# Recognition of a Sphingomonadales acyl-CoA thioesterase by a minibinder

A tryptophan, flanked by isoleucine and valine, sat near the start of a long stretch of strand in the target site of this acyl-CoA thioesterase from Sphingomonadales. The starting design was a minibinder of 75 residues. All structures and binding effects below were predicted by a model, and experiments might show something different.

Target sequence: MSEAFTRTFTATPDHIDELGHVNNAVWVQWIQDVAVSHWNAVARPEDRDAYIWVVLRHEIDYRGNIGTGERAHGTTFIPGEPKGARFDRRVEFHDDGGKLLVSALTTWAMLDRETLRPQRVRAEIAAPFFSHTGRE

Starting binder sequence: MEEIIRQAVREVRRRYPDARLLRTLGNEEISRYRDGDDPYVSERLFYVAIFRIGDRLLIIYLDEDGRLVAEQLIR

The two are predicted to dock like this:
């Protein structure tokens, strides 16, 4: 299991549906945004230049919601090892009080940036997700 | 499927007039590059369309009806 990465999102009126809550499409976008932020924060520069990630599948559990001006604290981690080009990721959103709002298991595929074909996730590509607290 | 992609191209070009469609991907094509005999294959097909916008990439995820589900803009 990787180290967790966090990113906070604030609901704006543009995110809100007729029920006064963040609509489900926005949650999907935030799930993807926090995952991409994690990659951009920890991946080696050469890997960011060489590879991109696309989603194959989302499994989302909507437990709660928020309204305008409220915050969702996204936490993401990698629960296991990659399988070929696939890499599973968990994302959880909590409000300011620590209540779970949304949780997801997302299957990502790594593509070569130039050919756009799936590529095996090698151990050195995955390694930055699993603790990089070295004294450099 | 082609009409869904043509619609997506028109909608992307409203925001990014110079967008070029580079590739579309289905779940089956991505599954061909799995390592090992992992039985997990996504049963829900997103149509994935990848565009070039200048020196950036835009990835668009569409449901079976062609509705935008999500997007990624990559530098």
């Amino acid at each position: 299991m990787s180290e967790a990465f966090t990113r906070t999102f604030t609901a704006t009126p543009d995110h809100i549906d007729e029920l006064g809550h963040v609509n489900n499409a926005v949650w999907v976008q935030w799930i993807q945004d926090v995952a991409v932020s994690h990659w951009n924060a920890v991946a080696r520069p050469e890997d960011r230049d060489a590879y991109i990630w696309v989603v194959l599948r989302h499994e989302i559990d909507y437990r709660g919601n928020i309204g305008t001006g409220e915050r969702a604290h996204g936490t993401t981690f990698i629960p296991g090892e990659p399988k070929g080009a696939r890499f599973d990721r968990r994302v959880e959103f909590h409000d300011d009080g620590g209540k779970l709002l949304v949780s997801a298991l997302t299957t990502w595929a790594m593509l070569d940036r130039e050919t756009l074909r799936p590529q095996r996730v090698r151990a050195e590509i995955a390694a930055p997700f699993f603790s990089h607290t070295g004294r450099e | 499927m082609e009409e869904i992609i043509r619609q997506a191209v028109r909608e992307v070009r409203r925001r990014y007039p110079d967008a070029r469609l580079l590739r579309t991907l289905g779940n089956e094509e991505i599954s061909r590059y799995r390592d090992g005999d992992d039985p997990y294959v996504s049963e829900r097909l997103f149509y994935v369309a990848i565009f070039r916008i200048g020196d950036r990439l835009l990835i668009i995820y569409l449901d079976e009806d062609g509705r935008l589900v999500a997007e990624q803009l990559i530098r």

Each mutant was compared with the reference, the best design up to that point. All mutations were in the binder.

## 1. Positions 44, 59 and 70

The first mutant changed arginine 44 to aspartate, isoleucine 59 to tyrosine and alanine 70 to leucine. Ile59 had rested on target Val54, while Arg44 had grazed target Arg57, and Ala70 target Val28, Gln29 and Gln32. Predicted binding was greatly reduced. The mutant could not be placed reliably, so its contacts were unknown. The larger tyrosine or leucine may have crowded the interface.

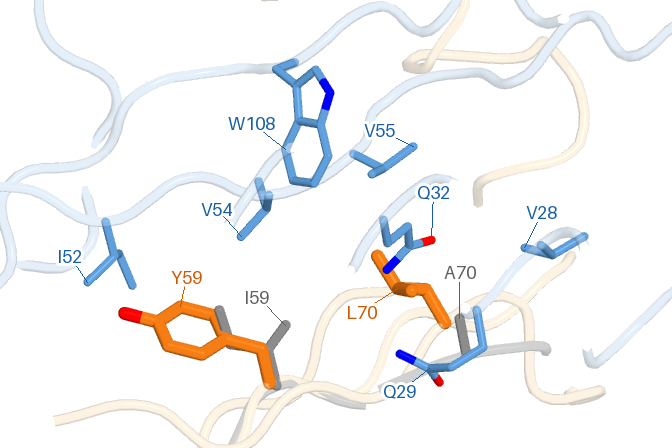
Isoleucine 59 to tyrosine and alanine 70 to leucine, overlaid on the earlier pose, with old side chains gray, new ones orange and target residues, including Gln29 and Val54, blue. Each close-up shows one of several predicted models, with close polar atoms joined by dashes; the discussion ignores those that don't recur across predictions.

## 2. Position 29

In the binder's first strand, mutating glutamate 29 to leucine replaced a residue with no lasting target contact. The predicted effect was strongly positive, and this mutant became the reference.

Leu29 settled against target His58 and Ile60, and the binder shifted. Binder Asn27 now touched target Leu56 and hydrogen-bonded to the backbone of Val55, while binder Glu28 paired its backbone with that of Leu56. Leucine is much easier to bury than a charged carboxylate, which probably let this strand lie alongside the target's.

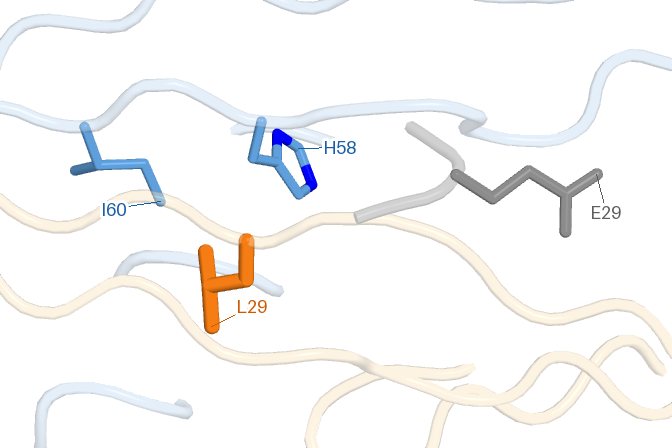
Glutamate 29 to leucine beside target His58 and Ile60, with the old binder overlaid on the new pose.

## 3. Positions 29, 46 and 75

This mutant returned leucine 29 to glutamate and changed phenylalanine 46 to aspartate and arginine 75 to glutamine. On the target, Leu29 had touched His58 and Ile60, Phe46 had met Val55, and Arg75 had brushed Arg113. Predicted binding was sharply reduced.

Neither acidic residue held a contact, although the Gln75 backbone bonded to target Arg113. The binder shifted and lost the contacts recently gained by its Asn27 and Glu28. This reversal suggested that Leu29 held the pose, though losing Phe46 may also have mattered.

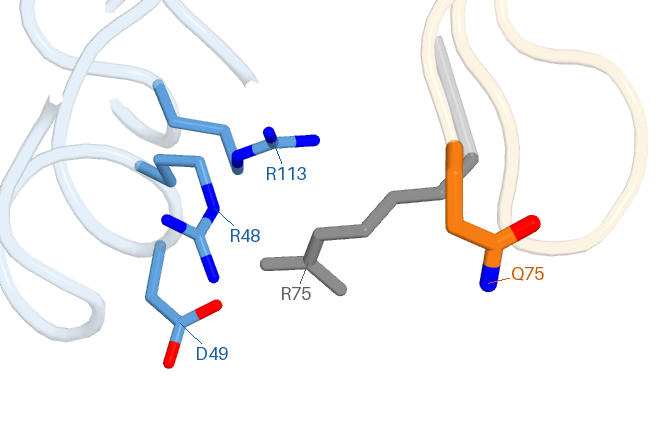
Arginine 75 to glutamine, with target Arg48, Asp49 and Arg113.

## 4. Position 28

Binder Glu28 had formed backbone hydrogen bonds with target Leu56 and His58 and a salt bridge with Arg57. Changing glutamate 28 to threonine left predicted binding about the same, so the reference stayed.

Thr28 kept the backbone bonds without the salt bridge, which therefore seemed dispensable. Elsewhere, binder Gln72 traded contacts with target Gln32, Trp53 and Trp108 for a hydrogen bond to Asp33.

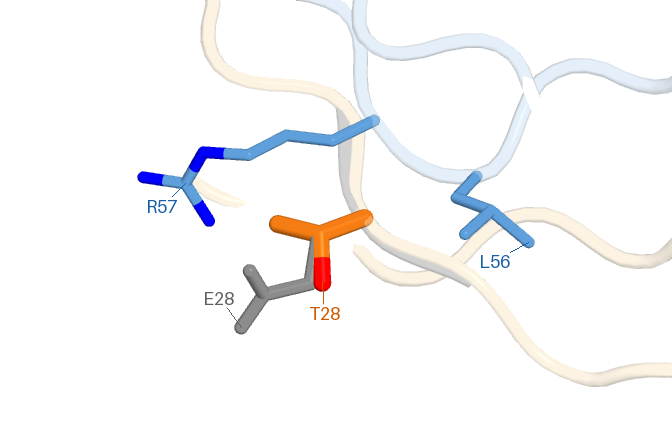
Glutamate 28 to threonine, with target Leu56 and Arg57.

## 5. Positions 27, 28 and 72

Here asparagine 27 to alanine joined glutamate 28 to threonine and glutamine 72 to asparagine. Asn27 had contacted target Val55 and Leu56, and Glu28 target Leu56 through His58. Gln72, in the fourth strand, had hydrogen-bonded to target Gln32 and the Trp53 backbone and leaned on Trp108. Predicted binding was improved, and all three mutations were carried forward.

Ala27 still touched target Leu56, Thr28 retained the backbone pairing, and Asn72 met target Val36. The shorter side chains may have eased the fit despite the lost hydrogen bonds. Thr28 alone had been neutral, pointing to position 27, position 72 or the combination.

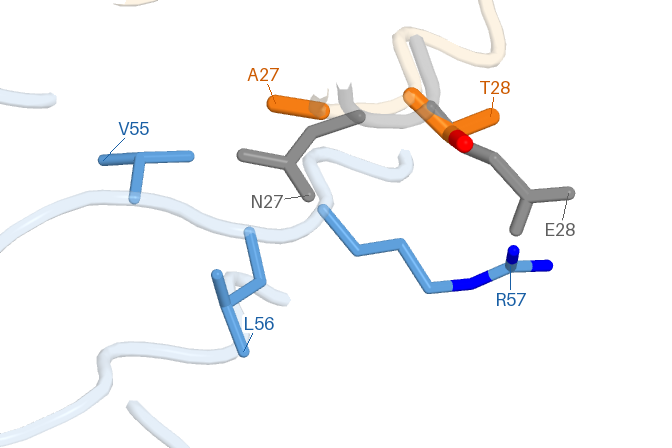
Glutamate 28 to threonine and asparagine 27 to alanine, with target Val55, Leu56 and Arg57.

## 6. Positions 32, 33 and 70

The mutations were arginine 32 to lysine, tyrosine 33 to serine and alanine 70 to glycine. Arg32 had formed salt bridges with target Glu59 and Asp61, Tyr33 had bonded to target Asn24 and lain against Tyr62, and Ala70 had touched target Gln29. The predicted effect was negative.

Lys32 lacked the salt bridges, Ser33 and Gly70 only skimmed the target, and binder Val69 lost target Val28. Thinner packing was a plausible cause, though no mutation was isolated here.

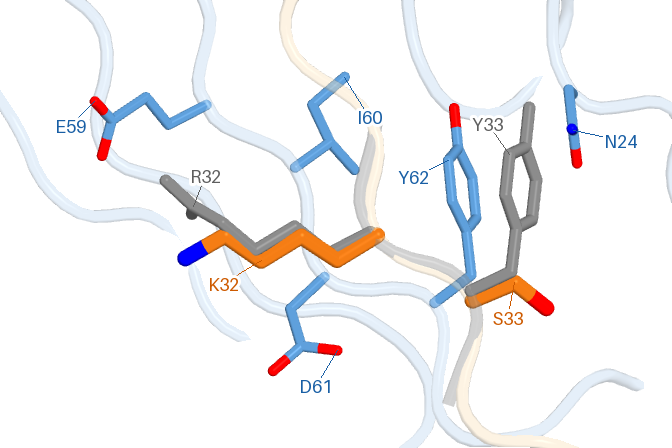
Arginine 32 to lysine and tyrosine 33 to serine, with target Asn24, Glu59, Asp61 and Tyr62.

## 7. Position 34

In the loop after the first strand, binder Arg34 had touched target Asp61 and Arg63, forming a salt bridge with the former, and had paired with the Tyr62 backbone. On mutating arginine 34 to tyrosine, predicted binding was essentially unchanged. Tyr34 kept the packing and backbone pairing. Losing the attraction to Asp61 may have been offset by removing repulsion from Arg63.

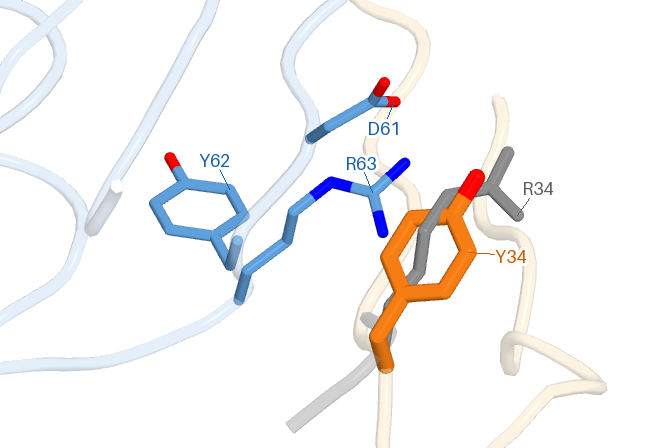
Arginine 34 to tyrosine, with target Asp61, Tyr62 and Arg63.

## 8. Positions 33, 34 and 41

This mutant combined tyrosine 33 to isoleucine, arginine 34 to tyrosine and valine 41 to glutamate. Tyr33 had contacted target Asn24 and Tyr62, and Arg34 target Asp61 through Arg63, whereas Val41 had no regular partner. The predicted effect was neutral.

Ile33 lost the Asn24 bond but still lay against Tyr62, and Glu41 remained free. Tyr34 hydrogen-bonded to target Arg63, and binder Ile30 reached target Arg57. Nonpolar bulk seemed sufficient at position 33, at least in this combination.

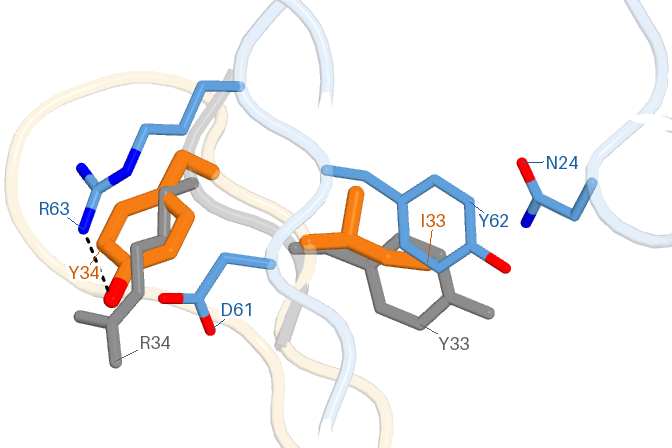
Arginine 34 to tyrosine and tyrosine 33 to isoleucine, with target Asn24, Asp61, Tyr62 and Arg63.

## 9. Position 32

Arginine 32 to lysine was next made alone, replacing the salt-bridge partner of target Glu59 and Asp61. Predicted binding remained about the same.

Lys32 lost those bridges but still touched Asp61 and paired with the backbone of target Ile60 and Tyr62. Binder Arg34 lost its own pairing with Tyr62. The bridges apparently added little, which made Ser33 or Gly70 the likelier cause in mutant 6.

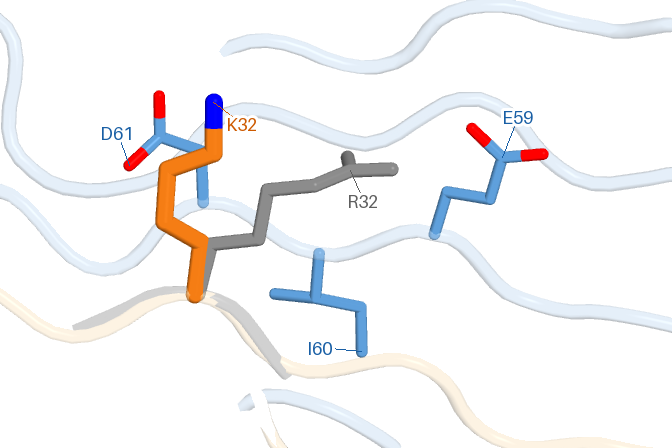
Arginine 32 to lysine, with target Glu59, Ile60 and Asp61.

## 10. Positions 28, 34 and 59

Threonine 28 to aspartate came with arginine 34 to tyrosine and isoleucine 59 to tyrosine. Thr28 and Arg34 had paired with the target strand, and Ile59, in the third strand, had covered target Val54. The predicted effect was strongly negative.

Asp28 gained a salt bridge with target Arg57, while Tyr34 gave up the one with Asp61. Tyr59 spread across target Ile52 and Val54, and binder Ile50 and Ile74 lost target Leu116 and Ile52, respectively. Since Tyr34 alone had been tolerated, the ring at position 59 probably disrupted nearby packing, though Asp28 could have contributed.

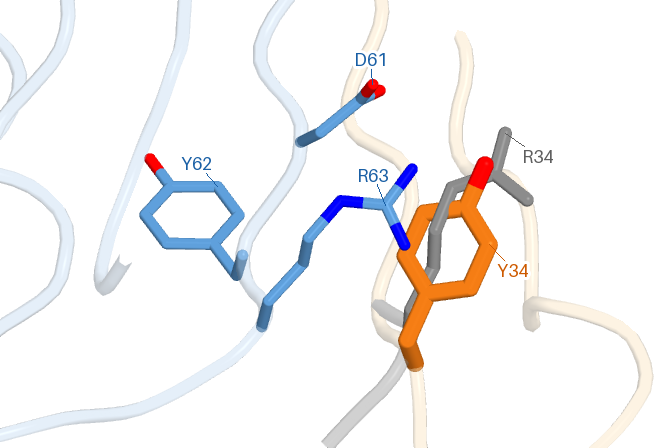
Arginine 34 to tyrosine in this mutant, with target Asp61, Tyr62 and Arg63.

## 11. Position 28

Changing threonine 28 to glutamine altered a residue whose backbone had bonded to target Leu56 and His58. Predicted binding was effectively unchanged. Gln28 preserved that pairing and added packing and a hydrogen bond with target Arg57. With glutamate, threonine and glutamine behaving alike, the backbone seemed to do the work here.

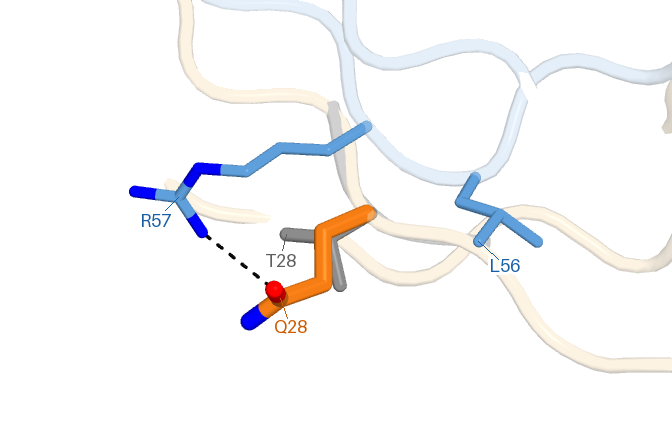
Threonine 28 to glutamine, with target Leu56 and Arg57.

## 12. Position 27

Binder Ala27 had sat against target Leu56. With alanine 27 to histidine, predicted binding was reduced. His27 still touched Leu56 and even hydrogen-bonded to its backbone, and binder Ile30 gained target Arg57. These contacts did not explain the loss, but a ring may have fitted less comfortably than a methyl group.

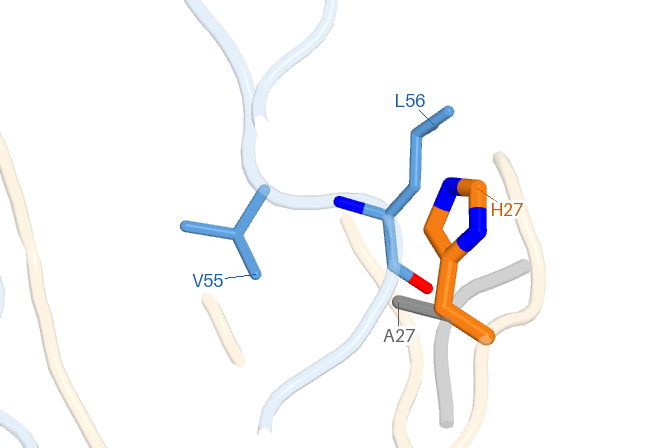
Alanine 27 to histidine, with target Val55 and Leu56.

## 13. Positions 27, 28 and 31

This mutant changed alanine 27 to leucine, threonine 28 to glutamate and serine 31 to threonine. Ala27 had touched target Leu56, Thr28 had paired with Leu56 and His58, and Ser31 had met target Tyr62. A large reduction in predicted binding followed.

Leu27 reached target Val55 as well as Leu56, Glu28 restored the Arg57 salt bridge, and Thr31 stayed against Tyr62, so the contacts offered no clear cause. Bulk at position 27 would fit the histidine result, but Thr31 was never examined alone.

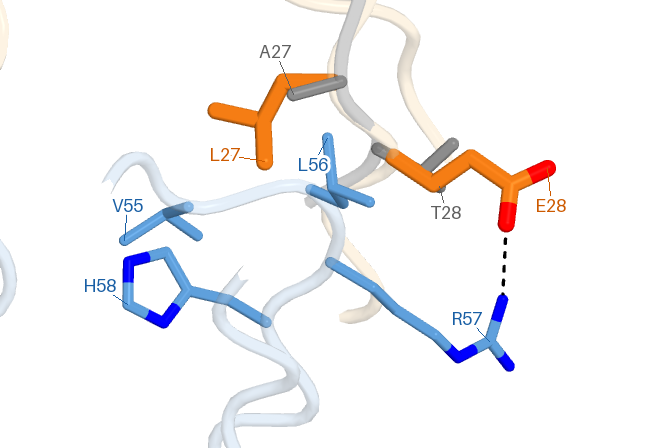
Threonine 28 to glutamate and alanine 27 to leucine, with target Val55 through His58.

## 14. Positions 30, 34 and 71

The mutations were isoleucine 30 to arginine, arginine 34 to tyrosine and glutamate 71 to serine. Ile30 had paired with target His58 and Ile60 and touched Glu59. Arg34 had contacted target Asp61 through Arg63, and the Glu71 backbone had bonded to target Gln29. The predicted effect was negligible.

All three positions kept their backbone bonds. Arg30 brought positive charge near target Arg57, and binder Arg32 lost its Glu59 bridge. New polar contacts may have compensated, linking binder Thr28 and Glu43 to target Arg57 and binder Tyr34 to target Arg63.

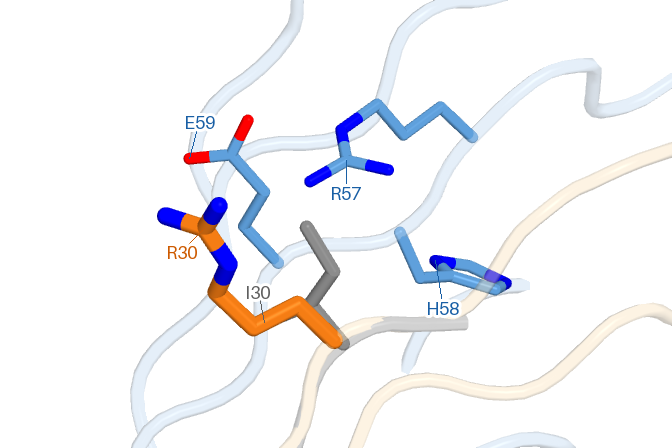
Isoleucine 30 to arginine, with target Arg57, His58 and Glu59.

## 15. Position 23

Binder Arg23 had lain against Leu116 in a target loop and bonded to its backbone. Arginine 23 to glutamine left predicted binding much as it was. Gln23 made the same contacts, suggesting that they required no positive charge.

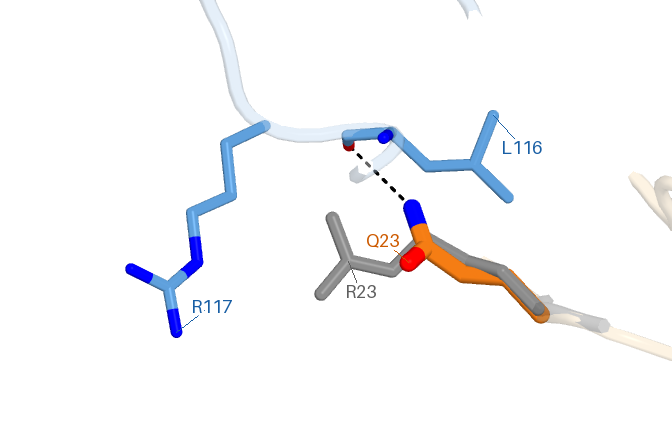
Arginine 23 to glutamine, with target Leu116 and Arg117.

## 16. Positions 7, 40 and 49

Glutamine 7 to arginine, in the helix, accompanied tyrosine 40 to alanine and alanine 49 to glycine in the second strand. None of the old residues had consistently touched the target. Predicted binding was about unchanged. Their replacements also stayed out of contact, the likely reason, although binder Phe46 gained target Val28.

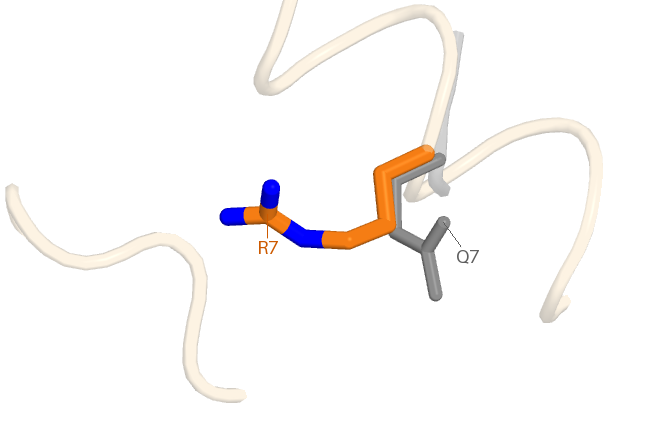
Glutamine 7 to arginine, with no target residue near enough to show.

## 17. Positions 22, 29 and 59

This mutant changed leucine 22 to tyrosine, leucine 29 to glutamine and isoleucine 59 to tyrosine. On the target, Leu22 had touched Leu116, Leu29 had met His58 and Ile60, and Ile59 had covered Val54. Predicted binding was greatly reduced.

Tyr22 and Gln29 kept the same partners, Tyr59 again extended to target Ile52, and binder Asp55 and Leu57 lost target Arg113. Crowding by Tyr59 and burial of a polar amide at position 29 were both plausible, but the three mutations could not be separated.

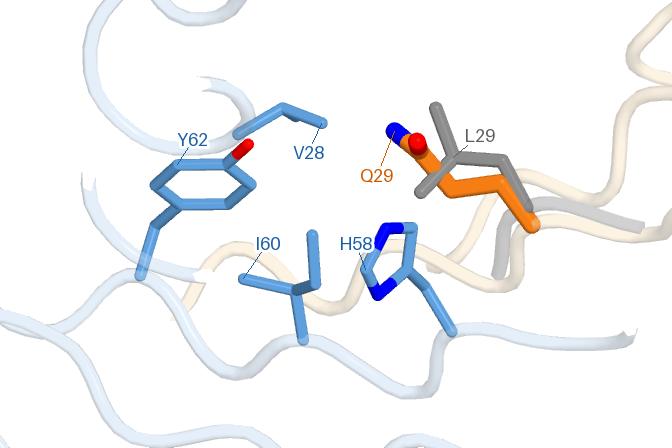
Leucine 29 to glutamine, with target Val28, His58, Ile60 and Tyr62.

## The resulting design

The best design was mutant 5, carrying Ala27, Thr28, Leu29 and Asn72. Its predicted binding was greatly improved over the start, and its interface was modelled with confidence.

Final binder sequence: MEEIIRQAVREVRRRYPDARLLRTLGATLISRYRDGDDPYVSERLFYVAIFRIGDRLLIIYLDEDGRLVAENLIR

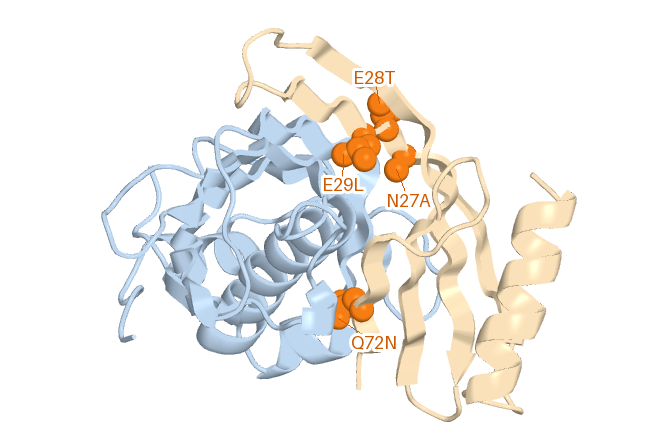
The final complex, with the target pale blue, the binder pale orange and side chains that differ from the start as orange spheres.

## What the predictions favored

The predictions favored a binder strand, spanning positions 28 to 33 and continuing into the loop, paired backbone to backbone with target Leu56, His58, Ile60 and Tyr62. The clearest side-chain preference was for nonpolar leucine at position 29, against target His58 and Ile60. Small alanine suited position 27. Evidence from combined mutations also supported isoleucine at 59 over target Val54, nonpolar bulk at 33 against target Tyr62, and possibly asparagine at 72. Binder Leu22, Ile50, Leu57 and Ile74 supplied further packing around target Leu116 and Ile52.

Binder positions 23, 28, 30, 32 and 34 accepted other side chains, and extra polar contacts with target Arg57 brought no evident predicted gain. The predictions argued against glutamate at 29, bulky residues at 27 and probably tyrosine at 59, which was never tried alone but always accompanied a large loss of predicted binding.